User: How can an antibody grip a surface where acidic and basic side chains, all costly to strip of water, mingle with aromatic rings? My target is a putative transcriptional regulator from Bacillus.

Target: MKKSEQILEAIDELTKEKGFPPSVREIGERVGLKSSSTTKGHLDRLRKKGLVDWEEGKPRTLHILYKEKATI

Starting antibody Fv: VH: QVQLQESGPGLVAPSQSLSITCTVSGFDLTKADMNWVRQPPGKGLEWLGMILNSGKIRYNSALKSRLSISKDNSKSQVFLKMNSLHTDDTARYYCAREINTQMDYWGQGTTVTVSS VL: DIVLTQSPASLSASVGETVTITCRASGNNPYYIAWYQQKQGKSPQLLVYYTTRLDDGVPSRFSGSGSGTQYSLKINSLQPDDFGSYYCQHRINNLITFGGGTKLEIK

Computed backbone of the complex, before any changes:
């Protein structure tokens, strides 16, 4: 499974467990990435593909944009 | 197209059990959480429980002693069983798909009437 | 363990009016709320997710807002199709909580 797919699954799982969006660090820990900058790089790519979004300047606003045709 | 359809017994006597099947299509059941929600006539929505994509199950604490949720991924079906029925279990029963904390698709619901 | 309290429980309004429905959480912040619309005799339909985001096909006269323990759904310029019941919802620790509902009736 590609790391980007693992990250989408982690966002989904962590959000459901916590009741709110996970941090970049929490995502990285779940998927085995050692640095937040690497995790953020994957998140930026996913956002460019329209699969996730967040509010700039507001912490922990990350969420999946569900679309039937946009599944990995 | 995502579709969900509940199928249940209609009329059931008190103290008996109900079983409802939610048949889904248009998505991979292994990737979604599935919820059961009921609505008594003229009342609000009451969450009954969920089966997570992982197979883990959670129940409404007030009802958990009477509830059983399961699924069969190969048949694209989710099951609800409720034992020891009372007349106030009369309601419309829905299954709903949950993605990322919101229920984006609901079945049309099936009405179960508990009456002697 | 969050209880969601909606107000008002019922509301009468005319076509063209603007209405606001509130959802108050007891205890800690839910961070995000979903809103559902249920027309009479129909299943609930998702309107708003993540507090402010409209589901596909939802008219822009609907808007969600809020933070902390107070959340709102605003409907500008009510249309005949908007009458029905509205529910807020949150998920925490894999438990789902619905608000008690708000019935929006034509005046």
């Amino acid at each position: 499974m590609k790391k980007s797919e693992q990250i989408l699954e982690a966002i989904d799982e962590l959000t459901k467990e916590k009741g709110f969006p996970p941090s970049v660090r929490e995502i990285g820990e779940r998927v085995g990435l050692k640095s937040s900058s690497t995790t953020k790089g994957h998140l930026d790519r996913l956002r460019k593909k329209g699969l996730v979004d967040w509010e700039e300047g507001k912490p922990r606003t990350l969420h999946i944009l569900y679309k039937e045709k946009a599944t990995i | 197209q995502v579709q969900l359809q509940e199928s249940g017994p209609g009329l059931v006597a008190p103290s008996q059990s109900l079983s409802i099947t939610c048949t889904v299509s248009g998505f991979d059941l292994t990737k979604a959480d599935m919820n059961w929600v009921r609505q008594p006539p003229g009342k609000g929505l009451e969450w009954l429980g969920m089966i997570l994509n992982s197979g883990k199950i959670r129940y409404n604490s007030a009802l958990k002693s009477r509830l059983s949720i399961s699924k069969d991924n190969s048949k694209s079906q989710v099951f609800l069983k409720m034992n020891s029925l009372h007349t106030d279990d009369t309601a419309r029963y829905y299954c709903a798909r949950e993605i990322n904390t919101q229920m984006d698709y609901w079945g049309q619901g099936t009405t179960v009437t508990v009456s002697s | 363990d969050i209880v969601l309290t909606q107000s008002p429980a019922s509301l009468s309004a005319s076509v063209g009016e603007t209405v606001t429905i509130t959802c108050r959480a007891s205890g800690n912040n839910p961070y995000y709320i979903a809103w559902y619309q249920q027309k009479q005799g129909k299943s609930p339909q998702l309107l708003v997710y993540y507090t402010t985001r409209l589901d596909d096909g939802v008219p822009s006269r609907f808007s969600g807002s809020g933070s902390g323990t107070q959340y709102s759904l605003k409907i500008n310029s009510l249309q005949p199709d908007d009458f029905g019941s509205y529910y807020c919802q949150h998920r925490i620790n894999n438990l789902i909580t619905f608000g008690g509902g708000t019935k929006l009736e034509i005046k």

Advisor: It has to repay that cost through packing, hydrogen bonds and paired charges. Every structure and binding effect described here is computed, not measured. Residues are numbered sequentially along each chain, not by an antibody scheme.

User: With the starting design as the baseline, what does heavy-chain R97G + light-chain Y31I do?

Advisor: The baseline has no reliable pose, so its residues have no assignable contacts. This step is expected to reduce affinity. It removes a charge from CDR-H3 and a ring from CDR-L1, but the pose stays uncertain and offers no explanation.

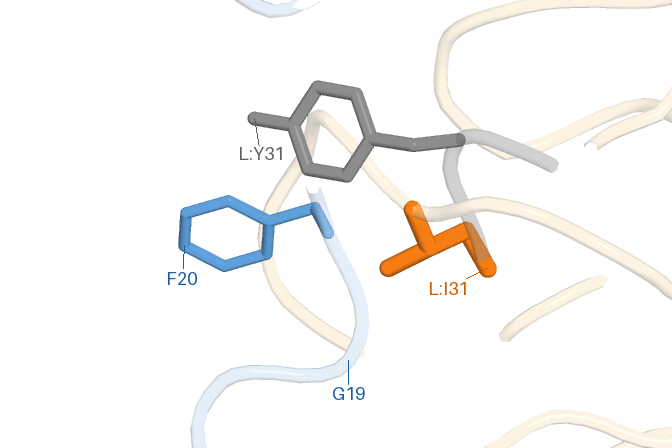
Light-chain Y31I near target Gly19 and Phe20, with the old side chain gray, the new one orange and target residues blue. The close-ups each come from a single predicted structure, whose polar contacts are dashed; the text goes by what most predictions agree on, which may be fewer bonds.

User: What about light-chain Y32R + R91T?

Advisor: Predicted affinity falls. A positive charge effectively moves from CDR-L3 to CDR-L1, and no dependable pose emerges.

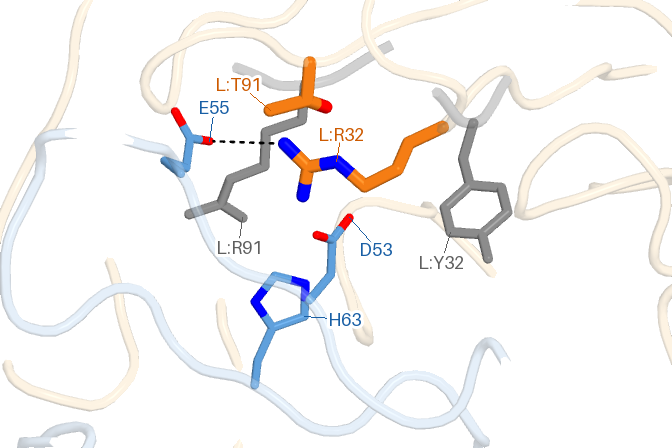
Light-chain Y32R + R91T near target Asp53, Glu55 and His63, with the old binder overlaid on the new pose.

User: And heavy-chain D33R + light-chain Y31W + N94D?

Advisor: These are expected to reduce affinity too. They reverse a charge, enlarge a ring and add an acid, but without a trustworthy pose the cause is unclear.

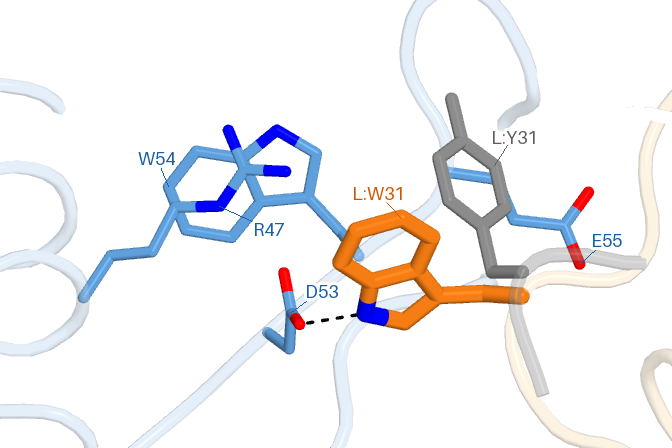
Light-chain Y31W near target Arg47, Asp53, Trp54 and Glu55, with the old binder overlaid on the new pose.

User: How does heavy-chain R97V + light-chain N93D fare?

Advisor: Weaker binding is predicted. Both substitutions make the antibody more negative, though its placement is too uncertain to blame any particular repulsion.

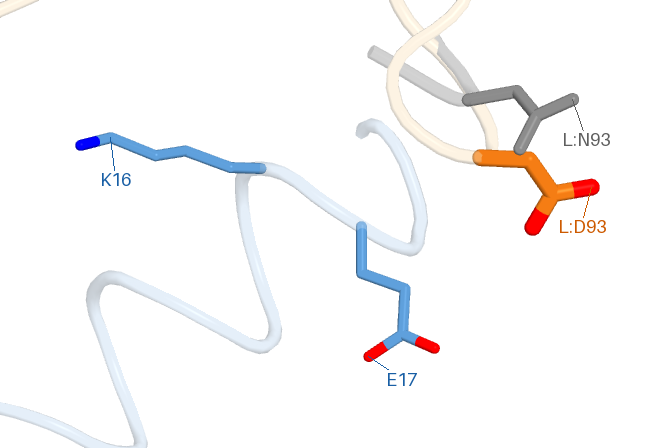
Light-chain N93D near target Lys16 and Glu17.

User: What of light-chain Y32H + N93I?

Advisor: Shrinking the ring and trading an amide for hydrocarbon is expected to reduce affinity. The pose is still unresolved, and the starting design remains the baseline.

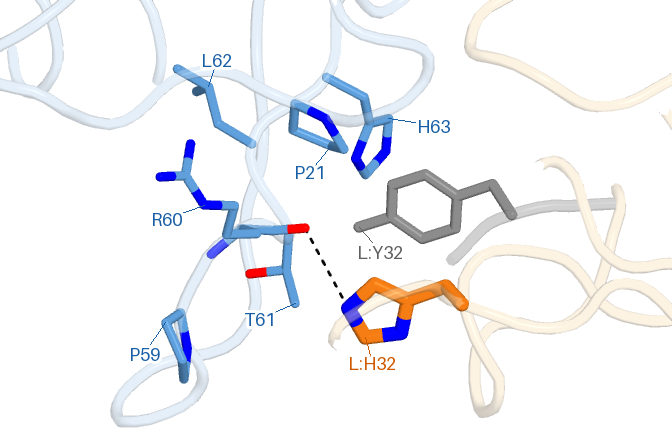
Light-chain Y32H near target Pro21, Arg60 and His63.

User: And heavy-chain E98Q + light-chain R91M?

Advisor: Removing these two charges is expected to enhance affinity, and the pair enters the baseline. A credible pose appears, with light-chain Met91 packing against target Lys16 and heavy-chain Gln98 grazing it. Methionine plausibly suits the lysine's hydrocarbon stem where arginine would repel its charge, but neither substitution is tested alone.

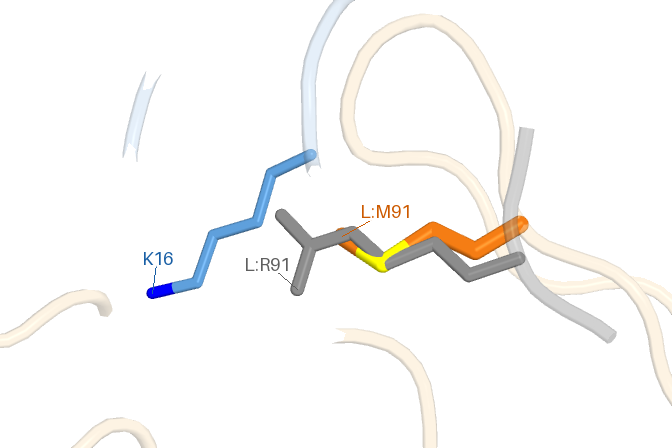
Light-chain R91M beside target Lys16.

User: What does light-chain Y31G + Y32E do?

Advisor: Both tyrosines rest on target Phe20, and light-chain Tyr32 also contacts target Pro21 and hydrogen-bonds to the Arg60 backbone. Replacing them is expected to reduce affinity. The pose becomes uncertain again, perhaps because losing both rings removes too much packing.

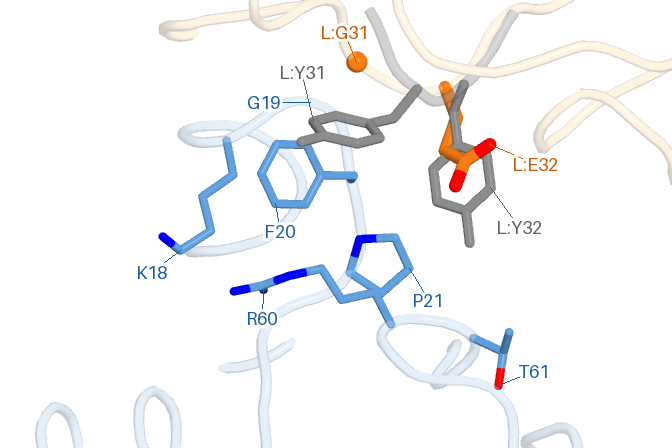
Light-chain Y31G + Y32E near target Phe20, Pro21 and Arg60.

User: How about light-chain I92L + N94D?

Advisor: Light-chain Ile92 skims target Lys16, Glu17 and Lys18, while light-chain Asn94 shares a backbone hydrogen bond with Lys16. Predicted affinity is about unchanged, so the baseline stays. The leucine packs against Lys18, and the aspartate keeps the backbone bond, which needs no particular side chain.

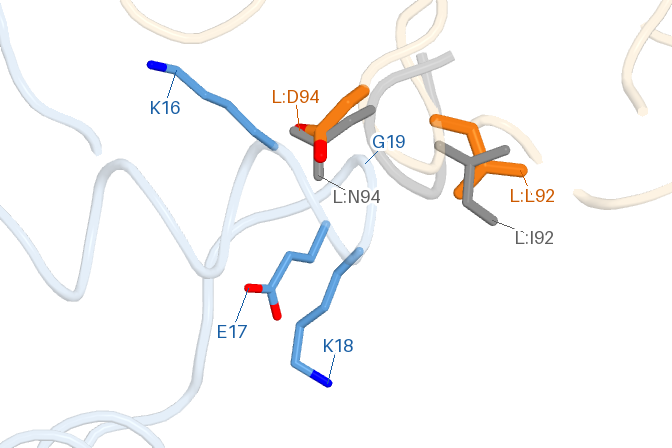
Light-chain I92L + N94D beside target Lys16 through Gly19.

User: And heavy-chain A32Y + light-chain I92Y?

Advisor: The alanine has no persistent contact, and the isoleucine only those glancing ones. This step is expected to enhance affinity and is carried forward. Heavy-chain Tyr32 lies against target Tyr66 and hydrogen-bonds to Glu68, while light-chain Tyr92 rests on target Lys18. The larger side chains probably bridge gaps, though their shares cannot be separated.

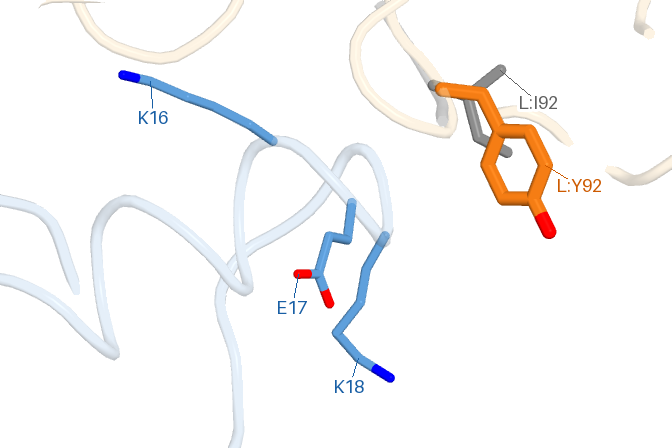
Light-chain I92Y beside target Lys16, Glu17 and Lys18.

User: What happens with heavy-chain N53K + I99F + Q102F?

Advisor: The asparagine brushes target Asp12 and Lys16, the isoleucine contacts Tyr66, and the glutamine has no steady partner. The trio is expected to enhance affinity greatly and becomes the baseline. Heavy-chain Lys53 forms salt bridges with target Glu9 and Asp12. Heavy-chain Phe99 covers target Ile64, Leu65 and Tyr66, and the other new ring also meets Tyr66.

The pose shifts, adding hydrogen bonds from heavy-chain Asn100 and Asp104 to target Asp12 and Tyr66, respectively. Some packing is lost, including that of heavy-chain Tyr32 on target Tyr66. Charge pairing and broader nonpolar burial are both plausible contributors.

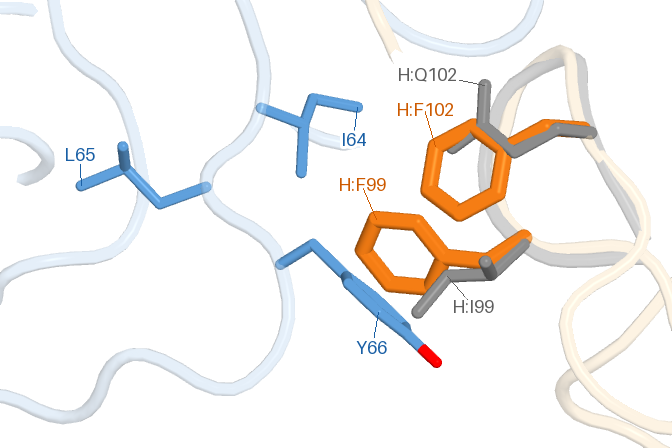
Heavy-chain I99F + Q102F beside target Ile64, Leu65 and Tyr66, with the old binder overlaid on the new pose.

User: What about heavy-chain L52M + light-chain R53K + D56S?

Advisor: The leucine grazes target Lys16, the arginine packs and hydrogen-bonds with His63, and the aspartate just reaches Lys67. Little change in affinity is expected, and nothing is kept. The methionine settles on Lys16, the new lysine retains only the His63 packing, and the serine has no lasting contact. Small gains and losses may cancel.

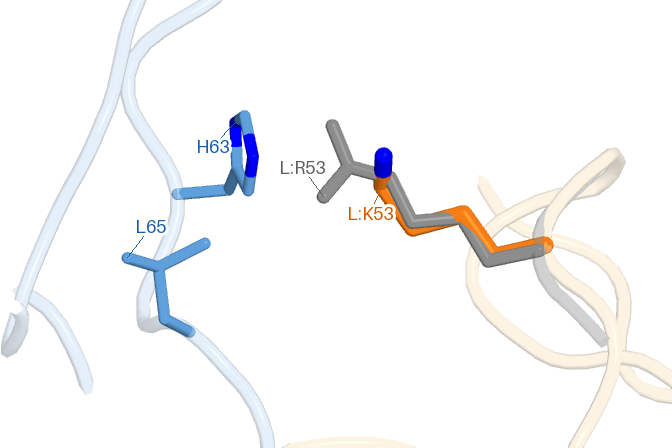
Light-chain R53K near target His63 and Leu65.

User: And heavy-chain D33E + D104I?

Advisor: Heavy-chain Asp33 forms a salt bridge with target Lys16, close to the like-charged Asp12. Heavy-chain Asp104 packs and hydrogen-bonds with target Tyr66. This step is expected to reduce affinity sharply. The glutamate keeps both charge interactions, whereas the isoleucine keeps the packing but loses the hydrogen bond. That loss may matter, though the longer acid could also fit poorly.

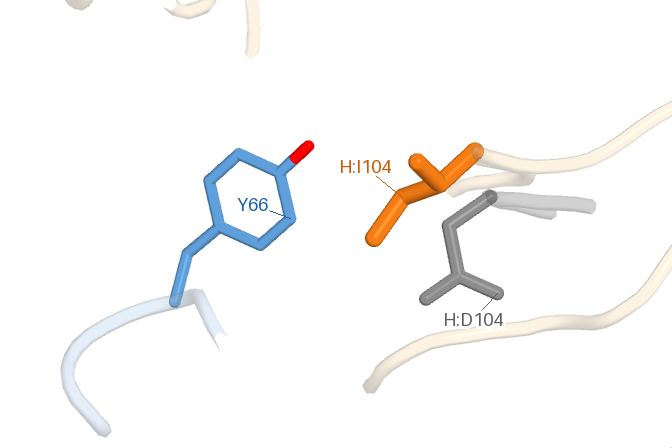
Heavy-chain D104I beside target Tyr66.

User: How does heavy-chain F99W + light-chain M91Y fare?

Advisor: The phenylalanine spans target Ile64 through Tyr66, and the methionine lies on Lys16. A large drop in affinity is predicted. The new tyrosine still meets Lys16, but the tryptophan reaches only Tyr66, and heavy-chain Lys53 loses its bridge to target Glu9. The extra bulk may push the surfaces out of register.

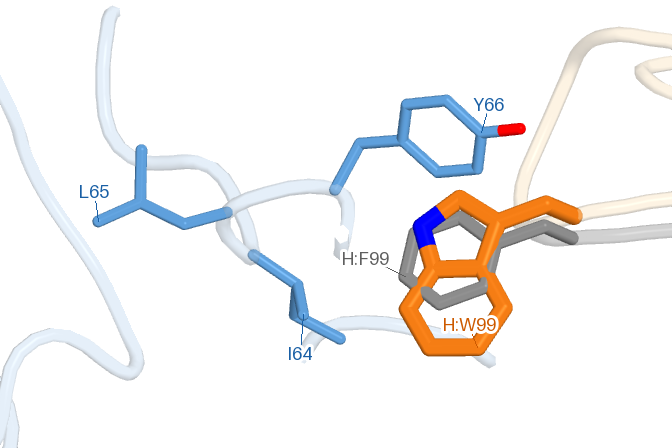
Heavy-chain F99W near target Ile64, Leu65 and Tyr66.

User: What of heavy-chain T101Y + light-chain Y50K + N94K?

Advisor: The threonine lightly contacts target Thr15 and Lys16, and the asparagine has its backbone bond to Lys16. Light-chain Tyr50 packs against target His63 and Ile64 and hydrogen-bonds to the latter's backbone. The substitutions are expected to reduce affinity severely. No reliable pose survives, possibly through crowding, the lost ring or added positive charge near target lysines.

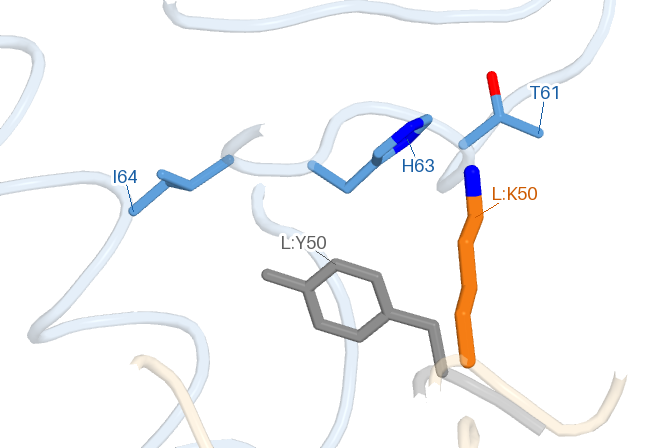
Light-chain Y50K near target Thr61, His63 and Ile64, with the variant overlaid on the earlier pose.

User: And light-chain R53Y + N93S?

Advisor: The arginine packs and hydrogen-bonds with target His63, and the asparagine pairs its backbone with those of Lys16 and Glu17. Expected affinity holds roughly level, leaving the baseline in place. Both new residues preserve these hydrogen bonds, which may explain the tolerance.

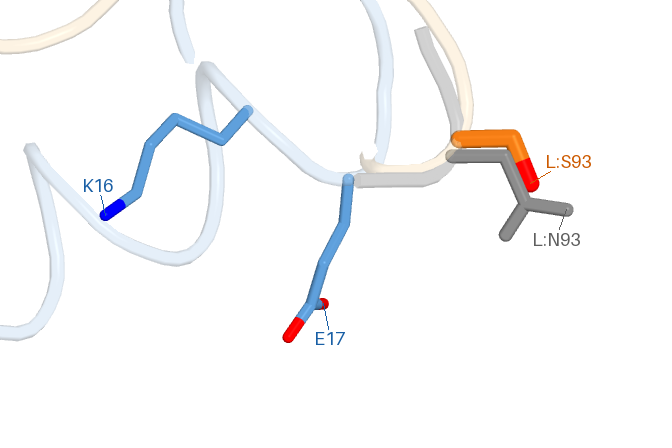
Light-chain N93S beside target Lys16 and Glu17.

User: What does heavy-chain T101V + light-chain Y32E do?

Advisor: The threonine skims target Thr15 and Lys16, while the tyrosine now sits on Thr15 and Pro21. The pair is expected to enhance affinity and joins the baseline. Valine, similar in size to threonine but nonpolar, packs against Thr15 and Lys16. The glutamate contacts Pro21, hydrogen-bonds to His63 and makes a backbone bond with Gly19.

Light-chain Asn29 and Pro30 gain packing on target Phe20, while light-chain Tyr31 releases target Pro21 and Arg60. Y32E fares differently here than alongside Y31G, so its value may depend on its neighbors and the pose, or the valine may supply the gain.

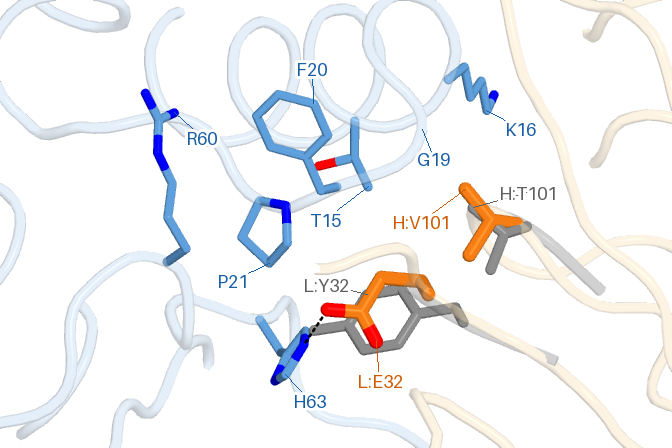
Heavy-chain T101V + light-chain Y32E near target Thr15, Lys16, Gly19, Pro21 and His63.

User: How about heavy-chain F99L + light-chain N29Y?

Advisor: The phenylalanine covers target Ile64 through Tyr66, and the asparagine touches Phe20. Affinity is predicted to decline. The new tyrosine keeps Phe20, but the leucine contacts Tyr66 and Lys69, and heavy-chain Asp104 loses target Tyr66. Like tryptophan, leucine misses Ile64 and Leu65, suggesting that phenylalanine fits this patch better.

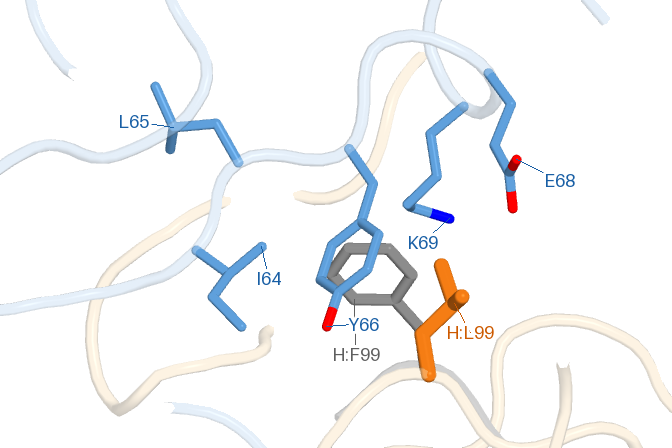
Heavy-chain F99L near target Ile64, Leu65, Tyr66 and Lys69.

User: And light-chain P30N + D55A?

Advisor: The proline packs against target Phe20 and Arg60, and the aspartate forms a salt bridge with Lys67. No appreciable change in affinity is expected, so neither is kept. The asparagine only brushes Gly19 and Phe20, and the alanine has no steady contact. The contacts do not explain why these losses cost so little.

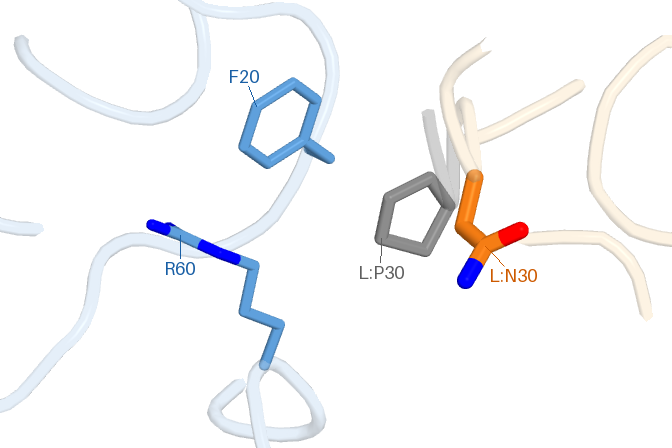
Light-chain P30N near target Phe20 and Arg60.

User: Which design comes out best overall?

Advisor: The one carrying heavy-chain A32Y + N53K + E98Q + I99F + T101V + Q102F and light-chain Y32E + R91M + I92Y. Together these are expected to enhance affinity greatly over the start, with a confidently modelled interface.

Final design: VH: QVQLQESGPGLVAPSQSLSITCTVSGFDLTKYDMNWVRQPPGKGLEWLGMILKSGKIRYNSALKSRLSISKDNSKSQVFLKMNSLHTDDTARYYCARQFNVFMDYWGQGTTVTVSS VL: DIVLTQSPASLSASVGETVTITCRASGNNPYEIAWYQQKQGKSPQLLVYYTTRLDDGVPSRFSGSGSGTQYSLKINSLQPDDFGSYYCQHMYNNLITFGGGTKLEIK

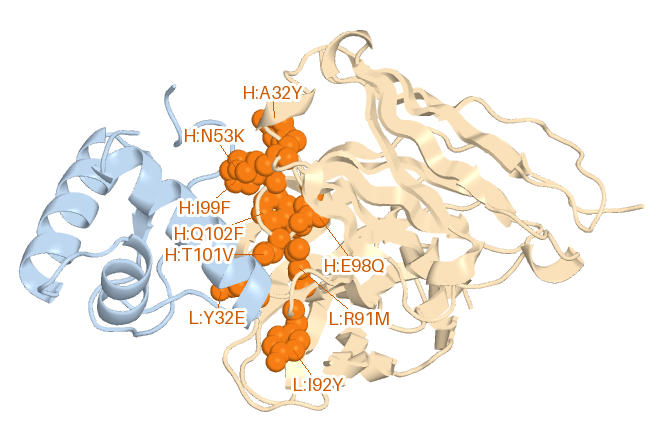
The final complex, with the target pale blue, the binder pale orange and side chains that differ from the start as orange spheres.

User: What does this target want from a binder?

Advisor: The substitutions come in groups, so individual preferences are inferences. On the heavy chain, the predictions favor phenylalanines at 99 and 102 against the target's Ile64 to Tyr66 stretch, with a hydrogen-bonding aspartate at 104. Along the target helix, they favor lysine at heavy-chain 53 for Glu9 and Asp12, aspartate at 33 for Lys16, and a small nonpolar residue at 101.

On the light chain, they favor methionine at 91 and tyrosine at 92 against target Lys16 and Lys18, with tyrosines at 31 and 50 and glutamate at 32 engaging the target loops around Phe20 and His63. Light-chain 93 and 94 bond through their backbones and tolerate serine and aspartate, respectively.

The predictions discourage combinations that strip both rings from light-chain 31 and 32, put lysines at light-chain 50 and 94, or alter both heavy-chain aspartates at 33 and 104. They also disfavor oversized rings at heavy-chain 99 and 101 or light-chain 91, where fit appears to matter more than bulk.